# A nanobody against a helical face of a DUF4168 protein

A tryptophan, with its broad indole ring, is the landmark of this site. It sits among acidic, polar and aliphatic residues on the helices of the target, a DUF4168 domain-containing protein from Hymenobacter. The binder is a nanobody, numbered sequentially along its chain rather than by an antibody scheme. Every structure and outcome here comes from computational prediction, and none from an experiment.

Target sequence: MKAKSYILLAVFALFSTTSVMAGGPGDSPLATRAKTMTQQIAAKTHLNEGQYLKVKQLNLQMLTAVETLKKQRNMDTEAVDKQMAEIQDHYEWDLAAILWPRQMVAYREAKASMTAVNLR

Starting nanobody: DVQLVESGGGLVQPGGSLRLSCAASGDVSSINSMGWYRQAPGKQRELVATINNLGATRYADSVKGRFTISRDNAKNTVYLQMNSLRPEDTAVYYCNAYTLSSSGIYKNYWGQGTLVTVSS

The two are predicted to dock like this:
């Protein structure tokens, strides 16, 4: 797989096949997905409380953007891929500003692992 | 929508300094990051510097150590302090805002540009 295709597949896999959508009563589906994604990141990177809250908000913003892009039916595949890549780049730039360098390395390793699990 | 108004361009000798300003107005709460791009004659527009809401910065390698981006959140204004200017810094400098609405729509907004000429 080319690195470019792998990145796009990882983004799609993270958002297309959420295996656990369990959340507390009253949470929206996107808020539940954001909470689950944040818990997965925290397990791999050991977020402190302040980082956890910032990452959770960032995840909700990113998932909202992806969901809105998926609803745009008149875009061709290349335009969708370009916008997904831009969303991912801004997300990872913001995430790198929250995490310490060692945590960011752990995140990148965890992202690759989650992609492999989601292929099943 | 977001409106961007640039100022501070001009003619300066090599080794000189300029400070660019970009004031944002309109739907400023949707702004996720702001920054500067430049376009020299016959070249494509390229990133110079960006800053996100968390204060993290990105710089082109060619300007690191010479240019500094900063943000005044109270004024919704970003600045580009350009020191040790070189003839190859001659370009039209464009302010950019990357916005992400609460509904998940992402957009890029651009200013009209300000000319910087570095010439003896």
């Amino acid at each position: 797989m080319k690195a470019k295709s792998y990145i796009l597949l990882a983004v799609f896999a993270l958002f297309s096949t959420t295996s656990v959508m369990a959340g507390g009563p009253g949470d929206s589906p996107l808020a539940t997905r954001a909470k689950t994604m944040t818990q997965q990141i925290a397990a791999k990177t050991h977020l402190n409380e302040g980082q956890y809250l910032k990452v959770k908000q960032l995840n909700l913003q990113m998932l909202t953007a992806v969901e809105t892009l998926k609803k745009q039916r008149n875009m061709d595949t290349e335009a969708v891929d370009k916008q997904m890549a831009e969303i991912q780049d801004h997300y990872e730039w913001d995430l790198a500003a929250i995490l310490w360098p060692r945590q960011m390395v752990a995140y990148r390793e965890a992202k690759a692992s989650m992609t492999a699990v989601n292929l099943r | 929508d977001v409106q961007l108004v640039e100022s501070g361009g001009g003619l300066v000798q090599p080794g000189g300094s300029l400070r660019l300003s970009c004031a944002a107005s309109g739907d400023v709460s949707s702004i996720n990051s702001m920054g500067w791009y430049r376009q020299a004659p016959g070249k494509q527009r390229e990133l110079v510097a960006t800053i996100n809401n968390l204060g993290a910065t990105r710089y082109a390698d060619s300007v690191k150590g010479r240019f500094t981006i900063s943000r005044d959140n109270a004024k919704n204004t970003v600045y580009l302090q350009m020191n040790s200017l070189r003839p190859e810094d001659t370009a039209v400098y464009y302010c950019n805002a990357y916005t992400l609405s609460s509904s998940g729509i992402y957009k890029n907004y651009w200013g009209q540009g300000t000319l910087v000429t570095v010439s003896s």

At the start, the binder's Ser33 in CDR1, framework-adjacent Thr50, and Asn52 and Arg58 in CDR2 gather around the target's Trp93. Asn52 also hydrogen-bonds to target Asp94, Arg58 forms a salt bridge with target Asp89, and Leu54 lies against target Ala97 and Ile98. In CDR3, Tyr98 meets the target's His90 and Leu100 its Gln61, while the Ser103 backbone hydrogen-bonds to its Thr68 and Asn108 to its Glu86.

Each trial alters the incumbent, the best design so far, and is compared with it. Changes always name binder residues, and they carry forward only when the variant becomes the incumbent.

## The Trp93 face and the CDR3 tip

Trial 1, p.Thr50Asn + p.Ser103Lys, is predicted to strengthen binding greatly and becomes the incumbent. Asn50 rests on target Trp93 as threonine did, and Lys103 keeps the backbone hydrogen bond to target Thr68, which needs no particular side chain. The new contact is elsewhere: binder Ser33 now hydrogen-bonds to target His90. A flat amide beside the indole may let neighbouring residues settle more closely, but the two changes cannot be credited separately.

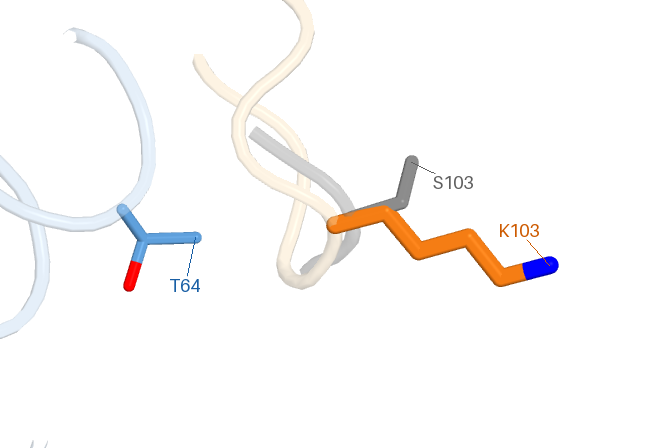
The p.Ser103Lys change near target Thr64, with the old side chain gray, the new one orange and the target's residues blue. Each close-up shows one of several predicted models, with close polar atoms joined by dashes; the description keeps to bonds found in a majority of the models.

With p.Asn50Leu + p.Ile105Asn in trial 2, predicted binding is weaker. Leu50 still lies on target Trp93, and binder position 105 only grazes target Thr68 before and after. The contacts do not explain the loss, though it shows that a more hydrophobic neighbour for a tryptophan is no guarantee of a gain.

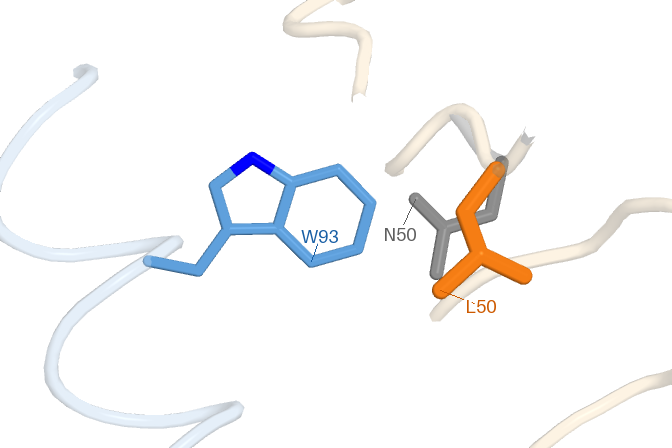
The p.Asn50Leu change beside target Trp93.

Trial 3 introduces p.Arg58Met + p.Gly104Tyr, and predicted binding is much weaker. The variant cannot be placed reliably on the target, so only the old contacts can guide us. Methionine lacks the charge with which Arg58 pairs with target Asp89. Gly104 skims target Thr64, Ala65 and Thr68, where a tyrosine ring may find little room.

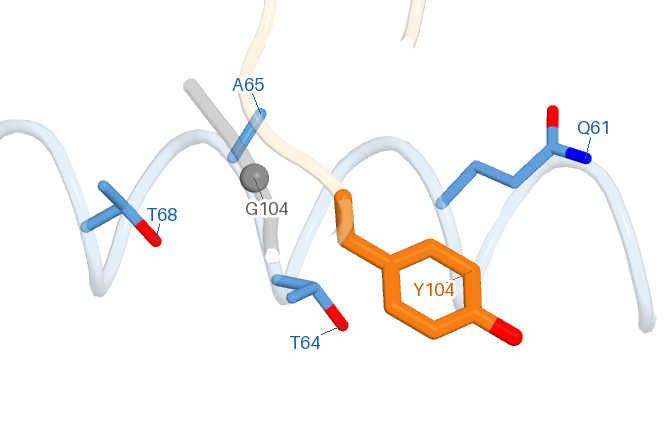
The p.Gly104Tyr change with target Gln61, Thr64, Ala65 and Thr68.

In trial 4, p.Asn50Thr + p.Tyr106Phe is predicted to weaken binding sharply. Phe106 keeps the tyrosine's contact with target Ile87 and adds target Gln83. The restored Thr50 still touches target Trp93, but the hydrogen bond from binder Ser33 to target His90 disappears. That bond arrived when threonine left, which suggests that Thr50 hinders it, although the second change clouds the comparison.

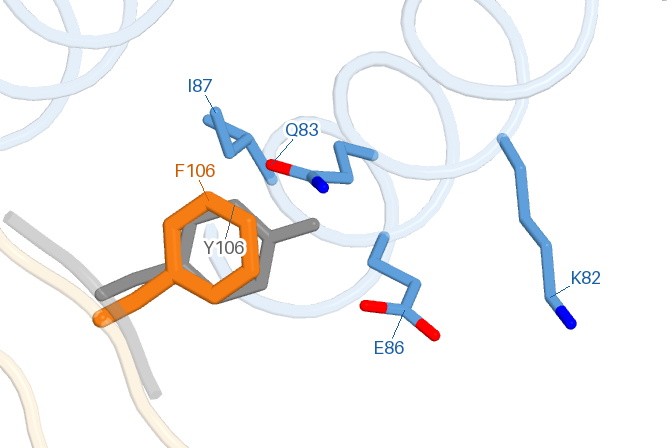
The p.Tyr106Phe change among target Lys82, Gln83, Glu86 and Ile87.

Trial 5 combines p.Asn50Thr + p.Ala56Arg and also gives far weaker predicted binding. Both positions lie against target Trp93 in the incumbent, and the variant has no dependable binding geometry. Threonine may again be a liability, and a long, charged arginine may fit poorly where alanine's methyl group meets the ring.

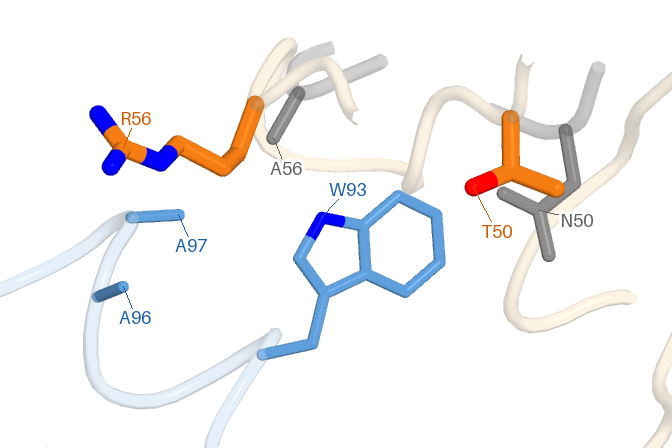
The p.Asn50Thr + p.Ala56Arg changes with target Trp93, Ala96 and Ala97.

## The acidic residues and the flanks of CDR3

Predicted binding falls steeply in trial 6, with p.Asn32Ile + p.Asn52Asp. The model finds no convincing way to dock the variant. In the incumbent, Asn52 touches target Trp93 and hydrogen-bonds to target Asp94, so aspartate would plausibly set one negative charge against another. Isoleucine also removes a polar group from position 32, which lightly touches target Gln61, His90 and Asp94.

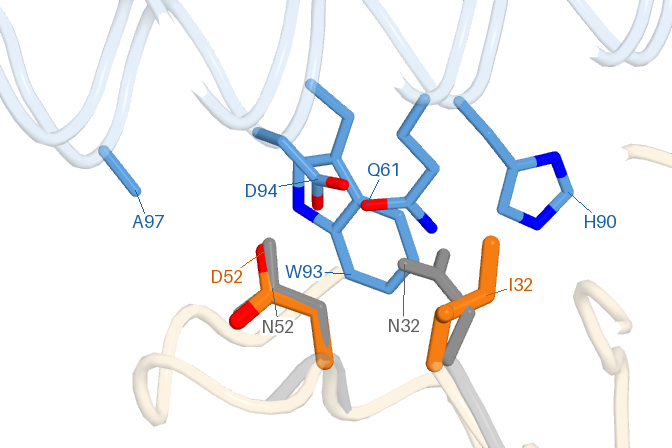
The p.Asn32Ile + p.Asn52Asp changes, overlaid on the incumbent's pose, with target Gln61, His90, Trp93, Asp94 and Ala97.

Trial 7, p.Ile105Lys + p.Asn108Ser, is predicted to weaken binding considerably. Lys105 makes fuller contact with target Thr68 than isoleucine did. Asn108, which only brushes target Glu86 in this incumbent, becomes a shorter serine with no consistent partner. Such small shifts hardly account for so large a loss.

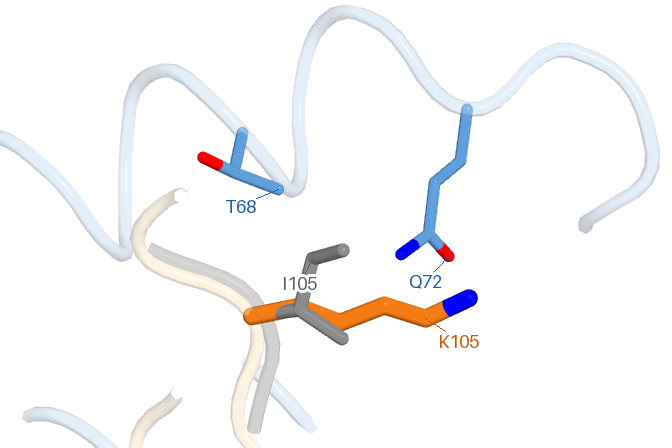
The p.Ile105Lys change near target Thr68 and Gln72.

For p.Asn32Ile + p.Arg58Met + p.Gly104Tyr, trial 8, predicted binding is much weaker. This adds Ile32 to the pair from trial 3, and the placement is again uncertain. The same concerns apply: no charge to meet target Asp89, and a bulky ring beside target Thr64, Ala65 and Thr68. Since the pair does poorly without it, little is learned about Ile32.

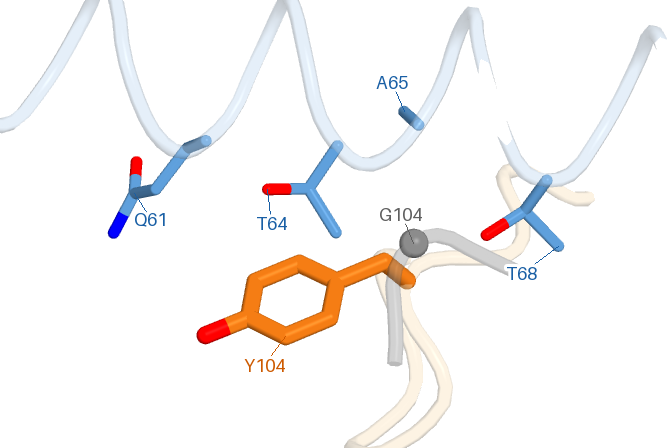
The p.Gly104Tyr change facing target Gln61, Thr64, Ala65 and Thr68.

## Around His90 and Glu86

Trial 9 makes p.Ala56Thr + p.Tyr98Arg, and predicted binding drops a long way. No trustworthy complex emerges. In the incumbent, binder Ala56 lies on target Trp93 and binder Tyr98 on target His90. Arginine might seem suited to the nearby target Glu86, but it gives up an aromatic ring against the histidine, while branched threonine may crowd the tryptophan.

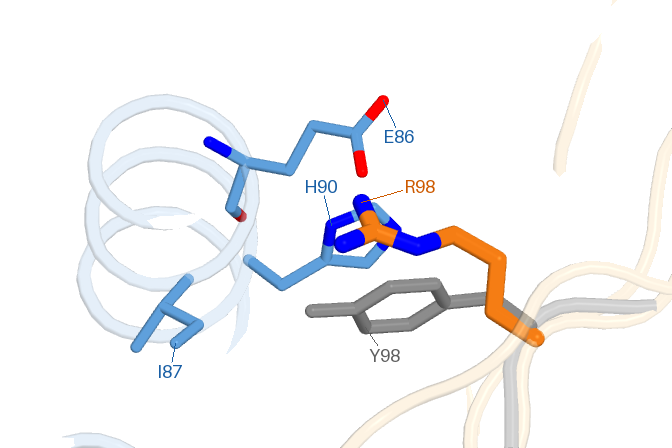
The p.Tyr98Arg change, overlaid on the incumbent's pose, with target Glu86, Ile87 and His90.

In trial 10, p.Arg58Leu + p.Tyr98Phe + p.Lys103Asn is predicted to weaken binding severely. The binder's position is again unresolved. Phenylalanine keeps a ring for target His90, and asparagine could in principle keep the backbone bond to target Thr68. Leucine cannot form the salt bridge to target Asp89, making it the most obvious suspect, though not a proven one.

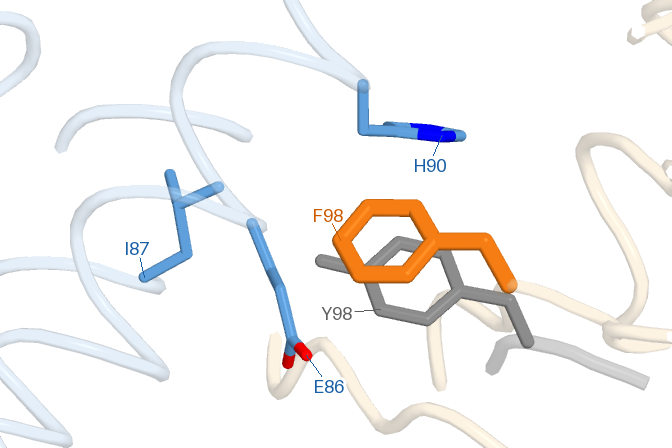
The p.Tyr98Phe change beside target Glu86, Ile87 and His90.

Trial 11 brings p.Ser33Glu + p.Tyr106Lys + p.Asn108Phe, with much weaker predicted binding. The variant yields no reliable pose. Glutamate replaces the small serine that bonds to target His90 and touches target Trp93, putting negative charge on an already acidic face. Lysine replaces a ring lying on hydrophobic target Ile87, and phenylalanine offers target Glu86 no hydrogen bond. Any of these could contribute.

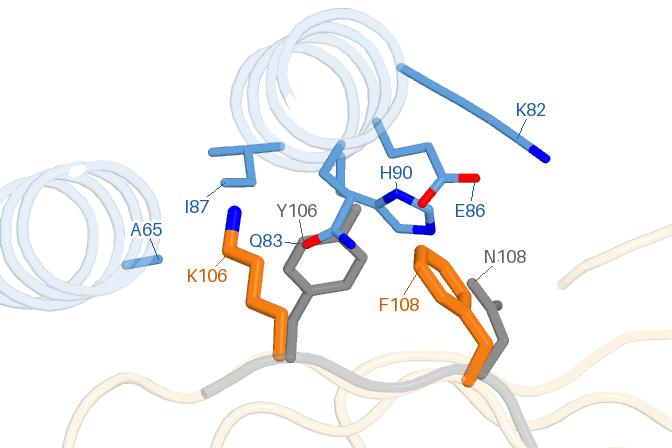
The p.Tyr106Lys + p.Asn108Phe changes, overlaid on the incumbent's pose, with target Ala65, Lys82, Gln83, Glu86, Ile87 and His90.

With p.Thr57Leu + p.Tyr98Asn in trial 12, predicted binding is far weaker. Position 57 stays at the fringe of target Trp93, while Asn98 keeps contact with target His90 and hydrogen-bonds to both it and Glu86. Binder Ala56 gains target Ala97, and binder Tyr106 gains target Glu86 and a backbone bond to Gln83. However, Ser33 loses its bond to His90, Leu54 leaves target Ile98, and Leu100 leaves target Gln61. The binder appears to shift, and its new hydrogen bonds seem not to repay what it gives up.

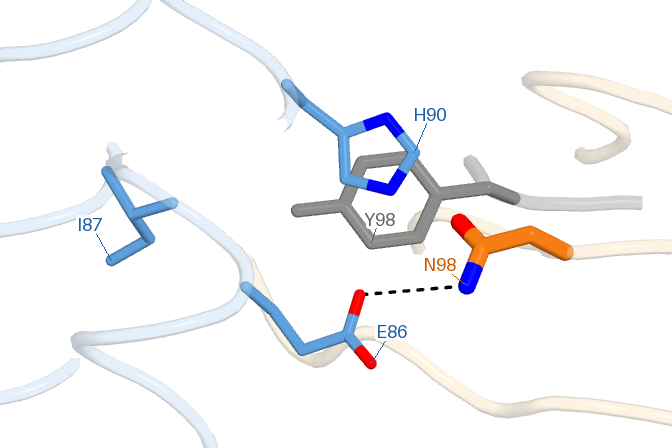
The p.Tyr98Asn change with target Glu86, Ile87 and His90.

## The Ala97–Ile98 patch and the rest of the rim

Trial 13, p.Leu54Tyr + p.Leu100Ile + p.Ile105Val, is predicted to strengthen binding, and all three changes pass into the new incumbent. Tyr54 covers target Asp94, Ala97 and Ile98, as leucine does in the previous incumbent, perhaps more fully with its broad ring. Ile100 stays on target Gln61, and Val105 remains marginal at target Thr68. Binder Asn32 gains a hydrogen bond to Gln61. No single change can claim the improvement.

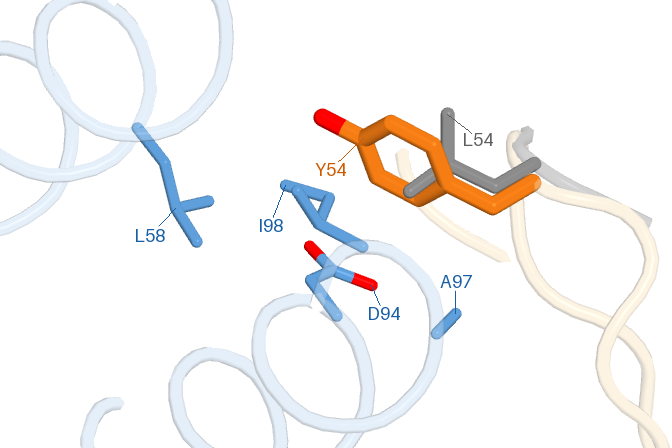
The p.Leu54Tyr change against target Leu58, Asp94, Ala97 and Ile98.

Predicted binding weakens greatly with p.Arg58Phe + p.Asn108Lys in trial 14. The complex cannot be modelled with confidence. In principle, phenylalanine could stack on target Trp93 and lysine could pair with target Glu86, but the salt bridge to target Asp89 is forfeited. Methionine, leucine and phenylalanine at binder position 58 all accompany an uncertain pose, suggesting that arginine helps orient the nanobody.

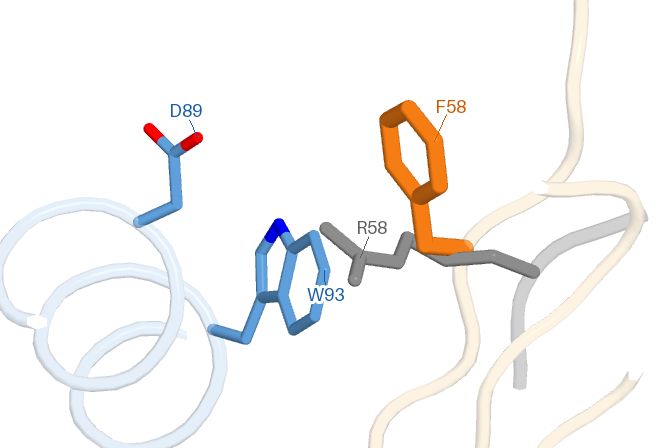
The p.Arg58Phe change beside target Asp89 and Trp93.

Trial 15 tries p.Ala56Tyr + p.Ile100Ser + p.Lys103Asn and gives much weaker predicted binding. Tyr56 extends from target Trp93 to Ala96 and Ala97, and Ser100 trades packing against target Gln61 for a hydrogen bond. Asn103 keeps the backbone bond to target Thr68, and binder Asn108 gains a bond to target Glu86. These contacts leave the loss largely unexplained, although giving up isoleucine's nonpolar surface may be costly.

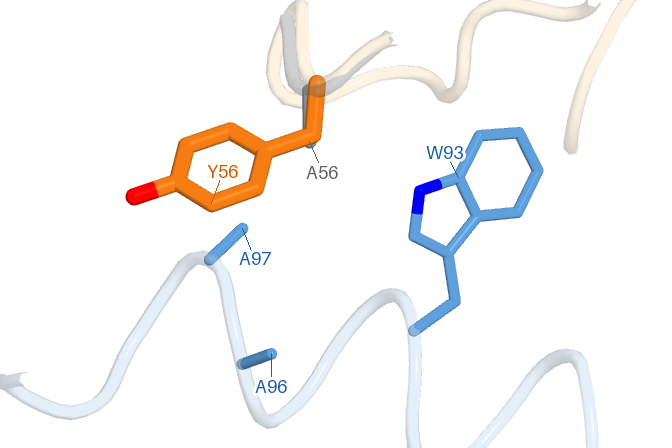
The p.Ala56Tyr change with target Trp93, Ala96 and Ala97.

In trial 16, p.Asn52Arg + p.Tyr106Leu is predicted to weaken binding substantially. Arg52 turns the hydrogen bond to target Asp94 into a salt bridge and touches target His90 as well as Trp93. Meanwhile binder Ser33 loses both His90 and Trp93, and binder Tyr54 loses target Ala97, as though arginine's bulk displaces its neighbours. Leu106 keeps target Ile87 but no longer reaches target Ala65.

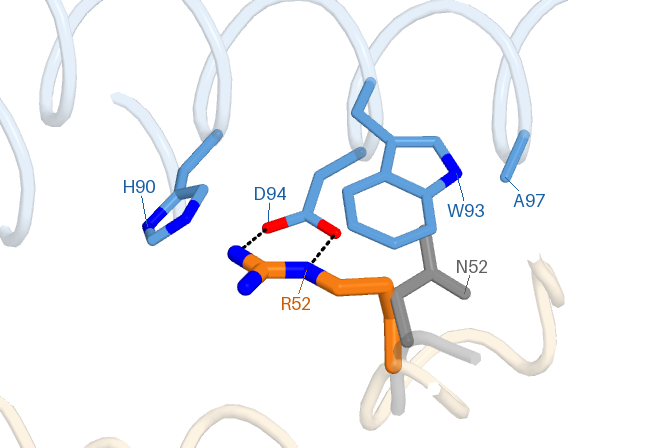
The p.Asn52Arg change among target His90, Trp93, Asp94 and Ala97.

Trial 17, p.Tyr54Phe + p.Tyr106Ile, gives stronger predicted binding and becomes the incumbent. Phe54 retains target Asp94, Ala97 and Ile98, so the hydroxyl seems dispensable on this largely nonpolar patch. Ile106 holds target Ala65 and Ile87 and adds Gln83, while binder Asn108 hydrogen-bonds to target Glu86. Leucine and phenylalanine at 106 appear in poorer variants, so shape may matter beyond hydrophobicity, though each comes with another change.

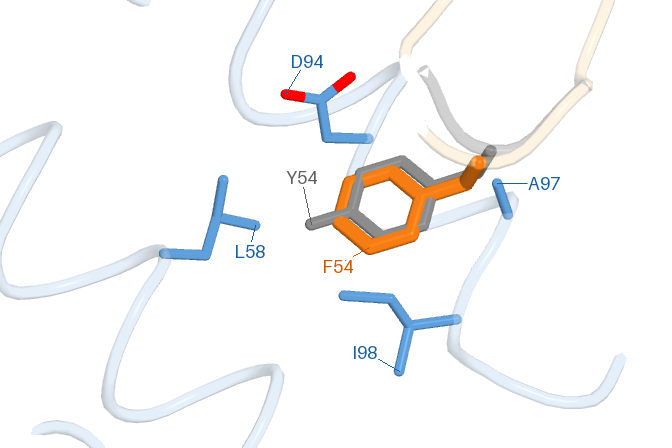
The p.Tyr54Phe change against target Leu58, Asp94, Ala97 and Ile98.

With p.Phe54Leu + p.Ile100Phe + p.Gly104Phe in trial 18, predicted binding is far weaker. Leu54 keeps target Ala97 and Ile98 but loses Asp94. Phe100 reaches target Ala65 as well as Gln61, and Phe104 presses on target Thr64. Binder Asn32 loses its bond to Gln61, the Lys103 backbone its bond to target Thr68, and Ile106 its contact with target Gln83. The added rings plausibly push CDR3 out of position.

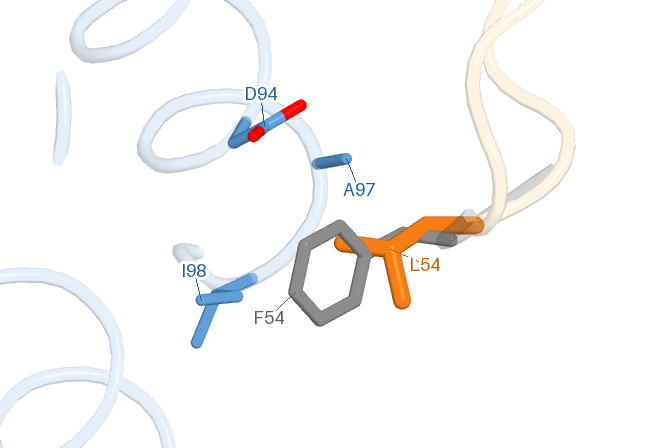
The p.Phe54Leu change with target Asp94, Ala97 and Ile98.

## The whole interface

The best design overall comes from trial 17 and carries p.Thr50Asn + p.Leu54Phe + p.Leu100Ile + p.Ser103Lys + p.Ile105Val + p.Tyr106Ile. Its interface is confidently modelled, and its predicted binding is much stronger than that of the start.

Final nanobody: DVQLVESGGGLVQPGGSLRLSCAASGDVSSINSMGWYRQAPGKQRELVANINNFGATRYADSVKGRFTISRDNAKNTVYLQMNSLRPEDTAVYYCNAYTISSKGVIKNYWGQGTLVTVSS

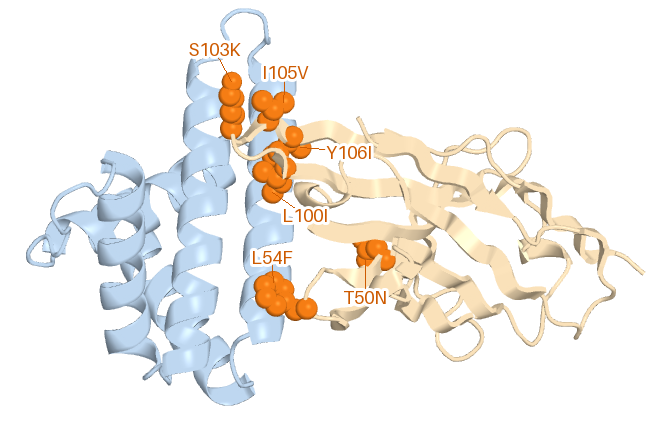
The whole final complex, with the target pale blue, the binder pale orange and side chains that differ from the start as orange spheres.

Because no trial isolates a change, what this target wants must be inferred from combinations. Around its Trp93, the predictions favor compact binder residues: Ser33, which also bonds to target His90; Asn50; Asn52, which bonds to target Asp94; and Ala56. Beside them they favor Arg58, whose positive charge meets target Asp89, and Tyr98 against target His90 and Glu86.

At the rim, they favor an aromatic ring at binder position 54 over target Ala97 and Ile98, isoleucine at 100 against target Gln61, and isoleucine at 106 against target Ala65, Gln83 and Ile87. Asn32 and Asn108 supply hydrogen bonds to target Gln61 and Glu86. The CDR3 tip does best with Lys103, Gly104 and Val105, bonding to target Thr68 through the backbone of 103.

The predictions argue against uncharged replacements for Arg58, acidic residues at 33 or 52, arginine at 52, larger side chains at 56, and rings at 104. Above all, they disfavor a new contact that comes at the expense of those already seating the binder.